Student: What is the target, and where does the binder sit on it?

Tutor: It is the phosphatase-like domain of a beta-lactamase hydrolase-like protein from Alphaproteobacteria. An 88-residue minibinder sits across a helix, a neighboring strand and nearby loops. Every structure and binding outcome here comes from computation rather than experiment.

Student: Here is the target sequence: MDIRRIDDRFAVSPQITPADVERLAAEGFTTIVCNRPDSEEAGQPTSVAIAKAAKQAGLDFHLIAVSGGAFPETAVARFRGVRQAADGPVLAYCRTGTRSITLETLANPENRSIDDRLSRAAAAGYDLSALRETLVCEEN

And the starting binder: QSSEEIKRLLIRIVYRALERGKKEKLKQLFKDTGEVFLDDDDILREFEEKLEKAESKEDFKELVEFMFRNINSNNFYQLYMQFKGMFQ

Structure prediction before any mutation:
């Protein structure tokens, strides 16, 4: 399990398994967000299998799937809403964590500057520098 | 209307899955989503009894109607997306 922490309230990860969910609960996470559509790859754990494990471990679960390099405003708004409503730390996952950190950076639930968001992503191992122009446009 | 449209889309996925001979995979997904979204033990038991006996398209339509009567409406879209992801 490869947890990439952005701050004390949010982390991203590559694909997780149902067994990972108990470990996430033990680490104090309260919410899991799946950003990966089902059936992207053979052997991929289903979102419902993760949701079942989450319910059994007492965690909230949300499916906000994105693909094809697209980040619809509705998905970004849902992601922000989940982040703002969460009672504790949130773990978001996709195949590599990249879509999840991209949603976080677009949604900006902690209301951070562009530089701060890109810097935190980089510290967690995600180069989102190509997103800068989009973030500048959305601020204007 | 958003809830009625989501229900209609879900019924369409269910009917298509049945037409494609995917009944057992469909039943497993109903079982799994019932465990996720039905919080009351008596309601879950009733759902699972209906699920075990389901054979016709009308039986499976009733399972969808049952879920929409008994789950929190905030979960309708997630329910739909999990069926869509498994059968499209």
């Amino acid at each position: 399990m490869d947890i990439r922490r952005i701050d004390d309230r949010f982390a991203v990860s590559p694909q997780i398994t149902p067994a990972d969910v108990e470990r996430l609960a033990a680490e104090g996470f309260t919410t899991i967000v799946c950003n990966r559509p089902d059936s992207e790859e053979a052997g991929q754990p289903t979102s419902v299998a993760i949701a079942k494990a989450a319910k059994q471990a007492g965690l909230d679960f949300h499916l906000i799937a994105v693909s094809g390099g697209a980040f619809p405003e509705t998905a970004v708004a849902r992601f922000r809403g989940v982040r703002q409503a969460a009672d504790g730390p949130v773990l978001a996952y996709c195949r590599t964590g990249t879509r999840s950190i991209t949603l976080e950076t677009l949604a900006n639930p902690e209301n951070r500057s562009i530089d701060d968001r890109l810097s935190r992503a980089a510290a967690a191992g995600y180069d989102l520098s190509a997103l800068r122009e989009t973030l500048v446009c959305e601020e204007n | 209307q958003s809830s009625e449209e989501i229900k209609r889309l879900l019924i369409r996925i269910v009917y298509r899955a049945l037409e494609r001979g995917k009944k057992e995979k469909l039943k497993q997904l109903f079982k799994d989503t019932g465990e996720v979204f039905l919080d009351d033990d008596d309601i879950l038991r009733e759902f699972e009894e209906k699920l075990e006996k389901a054979e016709s398209k009308e039986d499976f339509k009733e399972l969808v109607e049952f879920m929409f009567r008994n789950i929190n409406s905030n979960n309708f879209y997630q329910l739909y997306m999990q069926f869509k992801g498994m059968f499209q």

How do they meet?

Tutor: Binder helix 2 and the following loop face target V48, A51, K52 and K55. Binder helix 5 meets target T46, V48, F61, L63 and R78.

Student: Binder G85, in helix 5, grazes target D38 and S39. In what direction, if any, would G85→H move binding?

Tutor: Downward, by prediction. The variant has no reliable modelled placement, so its contacts are unknown. Perhaps a ring is hard to accommodate so close to the target loop. The starting design stays.

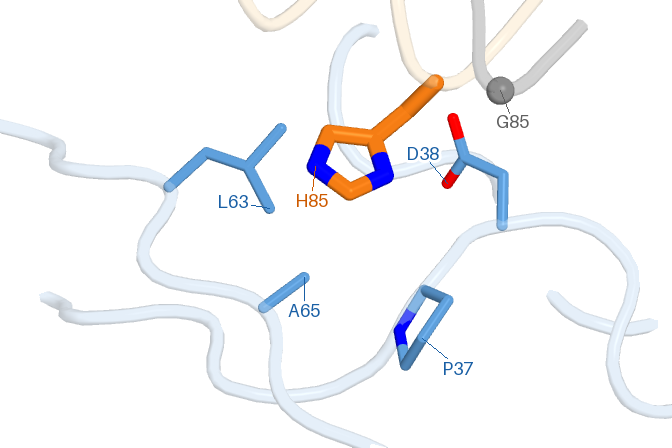
G85→H near target P37, D38, L63 and A65, with the old residue gray, the new side chain orange and target residues blue. In every panel, a dashed line is a polar contact in that particular model; the text goes by what most predictions agree on, which may be fewer bonds.

Student: Binder E35, in helix 2, forms a salt bridge with target K52 and a backbone hydrogen bond to K55. Would the E35→I variant bind less well than the starting design?

Tutor: Yes, it is predicted to bind far less well, and no trustworthy arrangement emerges. Isoleucine cannot pair with a lysine's charge, which probably explains the loss.

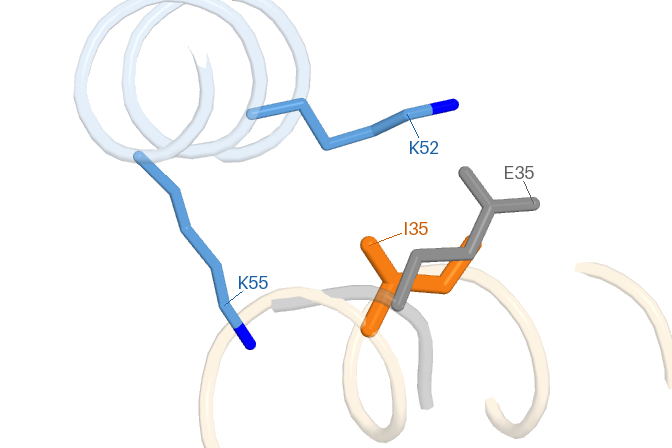
E35→I with target K52 and K55.

Student: Binder Q82, in helix 5, rests against target V48. Would Q82→D likely compromise the binder's hold?

Tutor: Yes, the predicted hold is much weaker, and the binder's position becomes uncertain. Aspartate is shorter and charged, and shielding it from water beside a valine is probably costly.

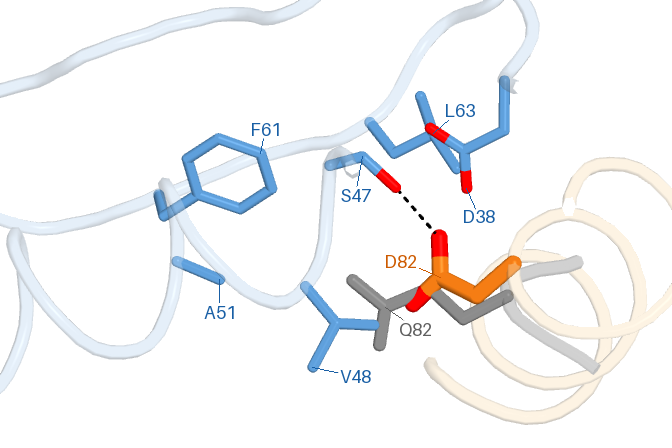
Q82→D with target V48, A51, F61 and L63.

Student: Starting again from that glutamine against target V48, does Q82→M weaken binding?

Tutor: No, it greatly strengthens predicted binding. M82 contacts both target V48 and F61, although binder Q78 stops packing against F61. Together with the aspartate result, this suggests a hydrophobic patch that suits a flexible, nonpolar side chain. This becomes the best design so far.

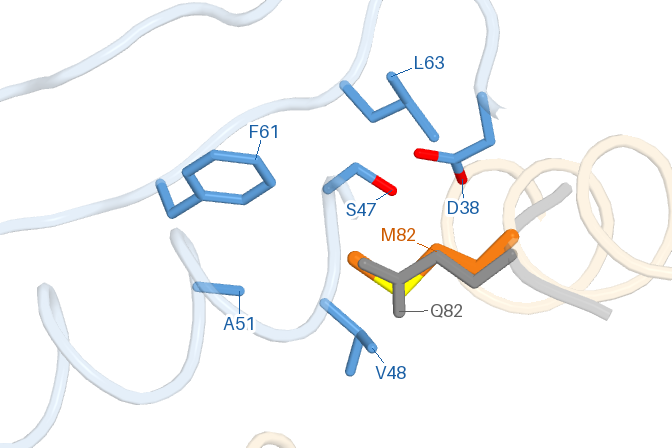
Q82→M with target V48, A51, F61 and L63.

Student: Binder L38, in the loop after helix 2, only brushes target K55. What's the likely effect of L38→Q?

Tutor: A large predicted loss in binding, with no dependable placement. So faint a contact doesn't explain it, though the leucine may support the binder's own loop. L38 stays.

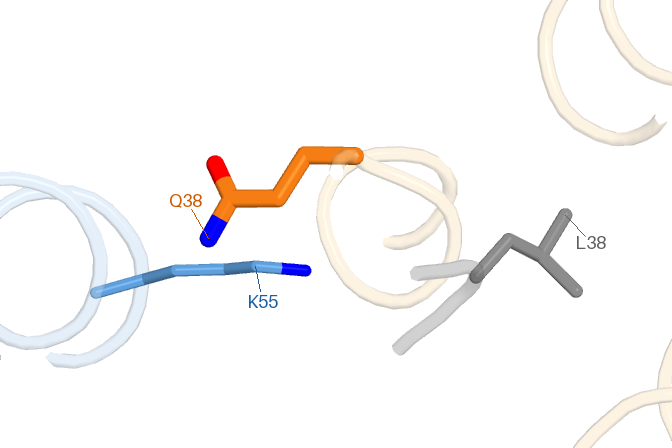
L38→Q, laid onto the earlier design's pose, with target K55.

Student: Binder M86, in helix 5, lies against target T46. Tell me if M86→Q compromises binding.

Tutor: It doesn't; predicted binding strengthens. Q86 makes only light contact with target D38, T46 and V48, so the contacts offer no clear reason for the gain. Q86 joins M82 in the best design so far.

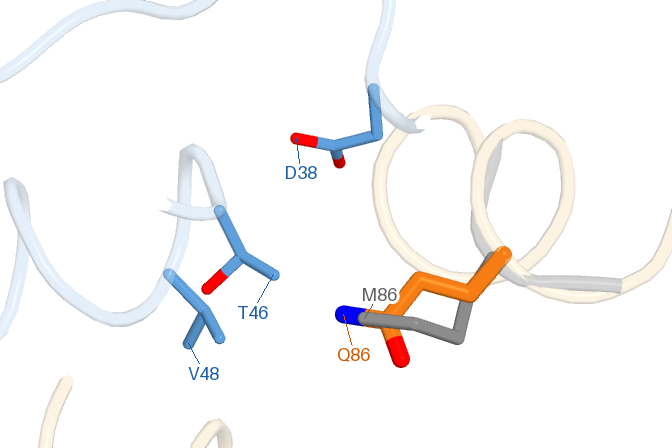
M86→Q with target D38, T46 and V48.

Student: Binder D32, in helix 2, leans on target V48 and K52 and forms a salt bridge with that lysine. Which way, if any, would D32→G move binding?

Tutor: Sharply downward in the prediction. G32 scarcely reaches target V48, the salt bridge is gone, and binder L29 also loses its packing against V48. Those losses probably account for it, and glycine may loosen the helix too. D32 stays.

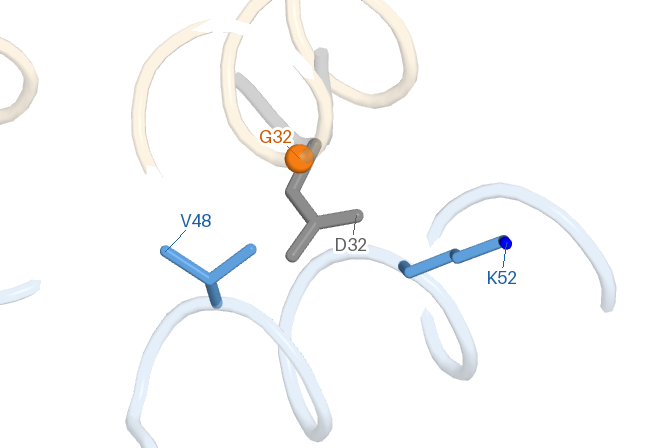
D32→G with target V48 and K52.

Student: Binder Y80, in helix 5, has no consistent contact with the target. Would the Y80→L variant bind less well than the best design so far?

Tutor: No, it is expected to bind about as well. Leucine makes no lasting contact either, which is presumably why the swap matters little. It isn't carried forward.

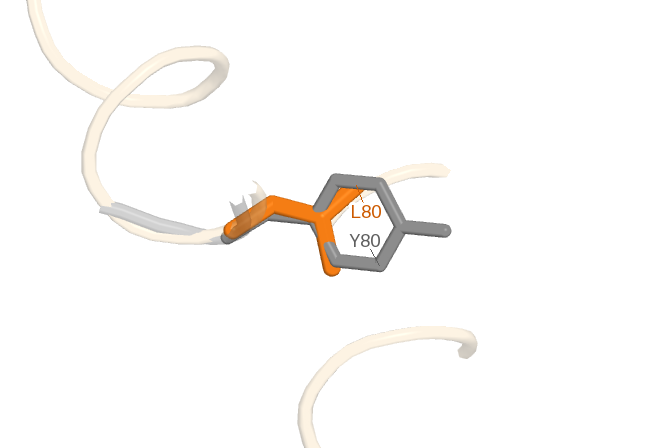
Y80→L, with no target residue close enough to draw.

Student: In helix 5, binder Q78 now hydrogen-bonds to the backbone of target F61 and L63 and rests on H62, while binder M81 lies against target L63. Would Q78→M + M81→E likely compromise the hold?

Tutor: Unlikely; the modelled hold tightens. M78 lies along target F61, H62 and L63, while E81 only skims L63. Broader packing on the strand may outweigh the lost hydrogen bonds, but this design cannot separate the two mutations. Both enter the best design so far.

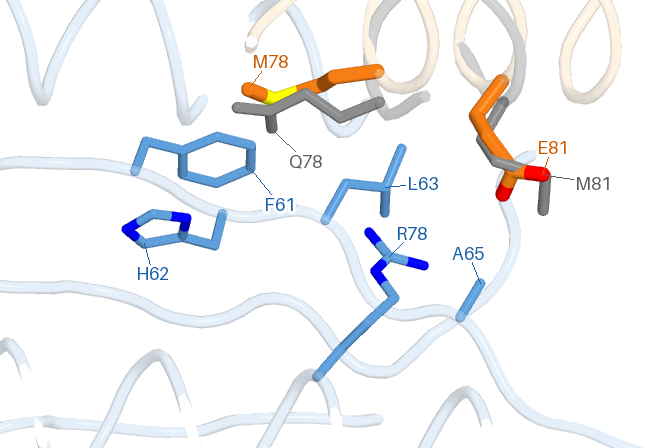
Q78→M + M81→E with target F61, H62, L63, A65 and R78.

Student: Binder Y77, in helix 5, sits against target R78. Does Y77→S weaken binding?

Tutor: Yes, it is predicted to. S77 has no stable target contact, and packing also disappears between binder D32 and target K52 and between binder M78 and target H62. Serine is probably too small to replace the broad surface that a ring offers arginine. Y77 stays.

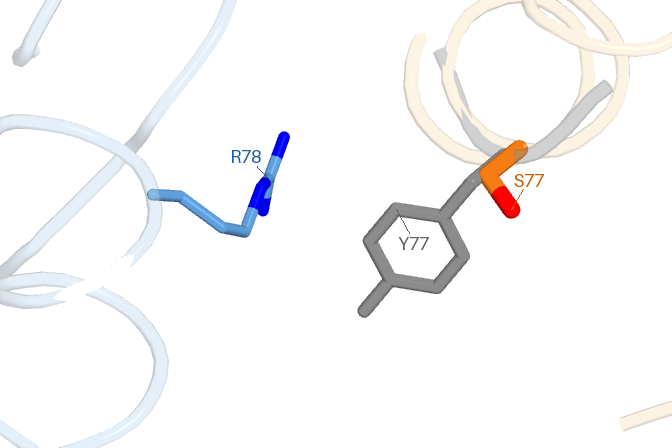
Y77→S with target R78.

Student: Binder M78 spans target F61, H62 and L63. What's the likely effect of M78→V?

Tutor: A large loss in computed binding. V78 merely grazes target L63 and R78, and binder D32 stops packing against target K52. Being hydrophobic seems insufficient here: short, branched valine lacks methionine's reach and is less suited to a helix. M78 stays.

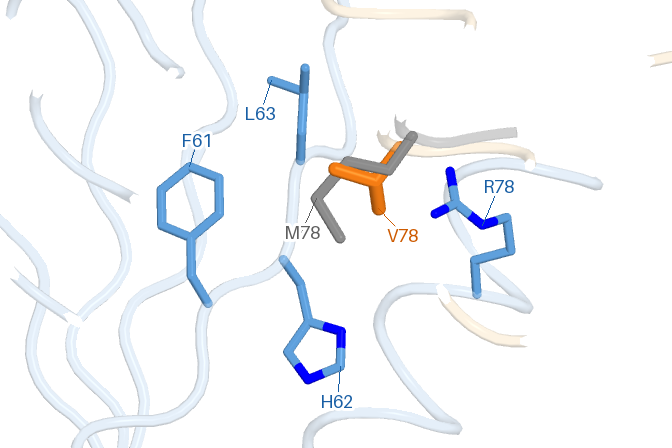
M78→V with target F61, H62, L63 and R78.

Student: Binder L29, in helix 2, contacts target V48, and binder Y77 rests on target R78. Tell me if L29→M + Y77→R compromises binding.

Tutor: Yes, predicted binding is compromised. Each new residue only brushes its predecessor's partner. Looser packing at either position, or repulsion between the arginines, could be responsible. Neither mutation is kept.

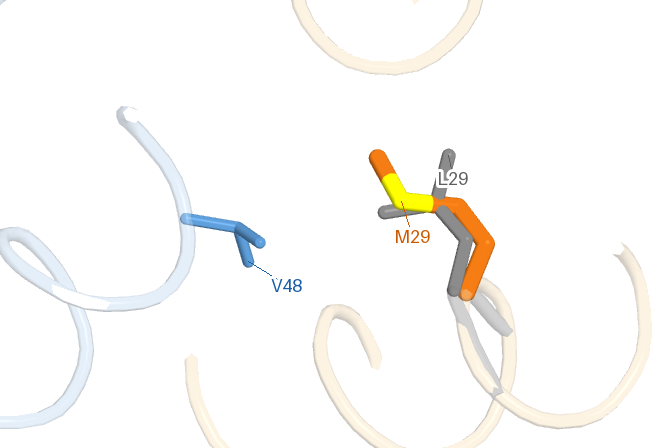
L29→M with target V48.

Student: With binder L29 against target V48, and binder E81 just reaching target L63, in what direction would L29→F + E81→F move binding?

Tutor: Steeply downward, according to the prediction. F29 still contacts target V48, and F81 hardly engages L63. Elsewhere, binder Y77 loses its packing against target R78, and binder G85 loses a backbone hydrogen bond it has by now formed with target S39. The bulky rings may shift the binder, or the lost charge may matter. The pair is dropped.

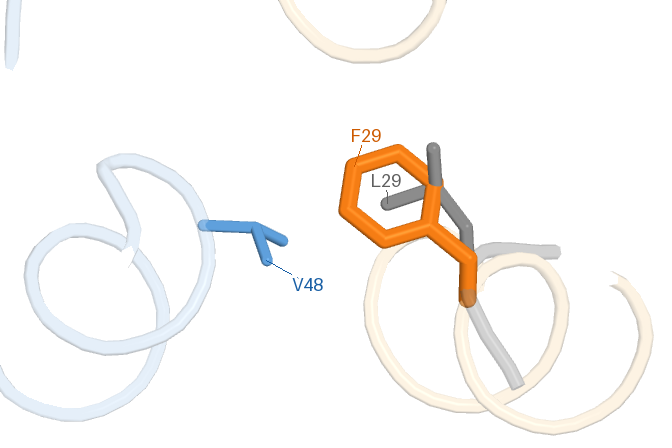
L29→F with target V48.

Student: Binder Q86 lightly touches target D38, S39, T46 and V48. Would the Q86→I variant bind less well than the best design so far?

Tutor: No, about as well in the prediction. I86 settles against target D38 and T46 without any clear benefit, so this position apparently doesn't require a polar side chain. Q86 stays.

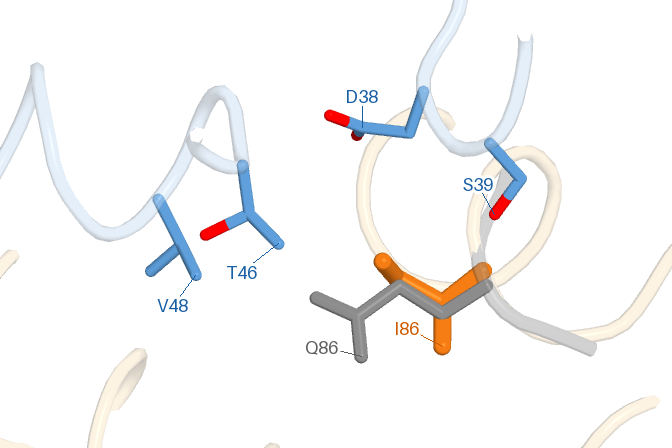
Q86→I with target D38, S39, T46 and V48.

Student: Binder D32 contacts target V48 and K52, pairing with the lysine's charge, and binder D39, in the loop, forms a salt bridge with target K55. Would D32→Q + D39→E likely compromise the hold?

Tutor: Yes, the hold is expected to weaken. Q32 keeps target V48 but loses K52, while E39 preserves the bridge to K55 and binder M82 gains contact with target S47. The missing salt bridge is a plausible cause, consistent with D32→G, though neither mutation is tested alone. Both aspartates stay.

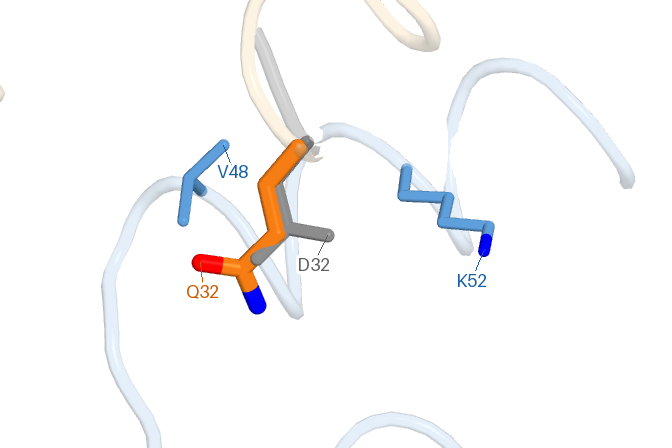
D32→Q with target V48 and K52.

Student: Binder F37, in helix 2, grazes target K55, and binder Q86 skims target D38, S39, T46 and V48. Does F37→R + Q86→N weaken binding?

Tutor: Yes, predicted binding falls greatly, and no convincing complex emerges. Arginine might repel target K55 or disturb the binder's own packing, but asparagine's share is unknown. Neither is carried forward.

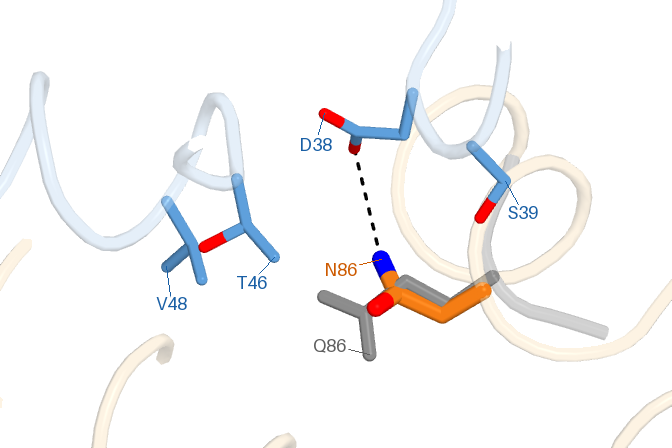
Q86→N with target D38, S39, T46 and V48.

Student: Binder E81 has only glancing contact with target L63. What's the likely effect of E81→K?

Tutor: A large drop in predicted binding. K81 touches target L63 just as faintly, so direct contacts don't explain it. Reversing the charge may be unfavorable at longer range, since the site carries lysines and an arginine. E81 stays.

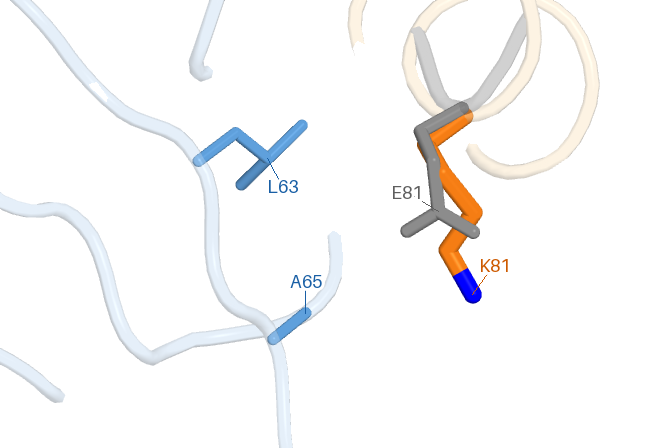
E81→K with target L63 and A65.

Student: Binder M78 covers target F61, H62 and L63, and binder G85 has its backbone hydrogen bond to target S39. Tell me if M78→L + G85→Y compromises binding.

Tutor: Yes, computed binding is severely compromised. L78 keeps target F61 and L63 but loses H62, and Y85 trades the hydrogen bond for contact with target P37 and A65. Shorter reach at 78 and added bulk at 85 would both fit the earlier designs, so either may contribute. The pair is dropped.

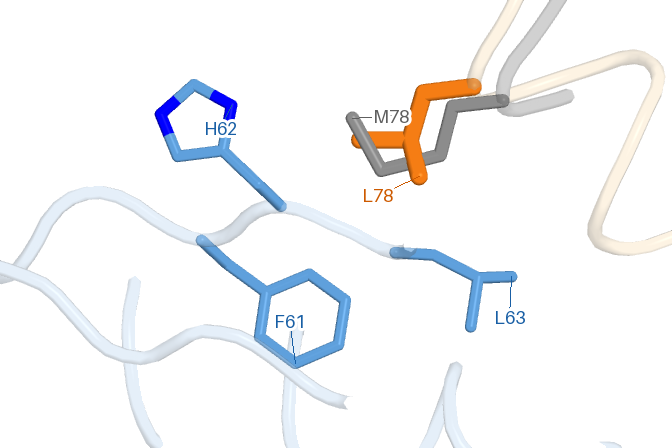
M78→L with target F61, H62 and L63.

Student: Which design is best overall?

Tutor: The one carrying Q78→M + M81→E + Q82→M + M86→Q. It is predicted to bind far better than the start, with a confidently modelled interface.

Its sequence is: QSSEEIKRLLIRIVYRALERGKKEKLKQLFKDTGEVFLDDDDILREFEEKLEKAESKEDFKELVEFMFRNINSNNFYMLYEMFKGQFQ

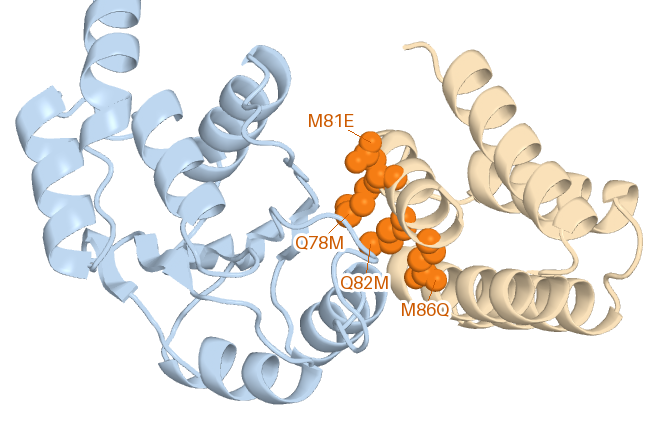
The whole final complex, with the target pale blue, the binder pale orange and the side chains that differ from the start as orange spheres.

Student: So what does this target want from a binder?

Tutor: The predictions favor nonpolar packing beside complementary charges. On binder helix 5, that means long, flexible methionines, with M82 reaching target V48 and F61 and M78 lying along target F61, H62 and L63. They also favor tyrosine at binder 77 against target R78, and glycine at binder 85, close enough for a backbone hydrogen bond to target S39.

On helix 2 and its loop, the favored arrangement pairs acidic binder D32 and E35 with target K52, and binder D39 with target K55. Nonpolar binder L29 and V36 cover target V48, A51 and K52.

The predictions argue against removing the acids at binder 32 and 35, shortening 77 or 78, putting aspartate at 82 or placing a ring at 85. Binder positions 80 and 86 allow some variation, but light contact alone doesn't make a position free to change: leucine is strongly favored over glutamine at binder 38, as is glutamate over lysine at 81.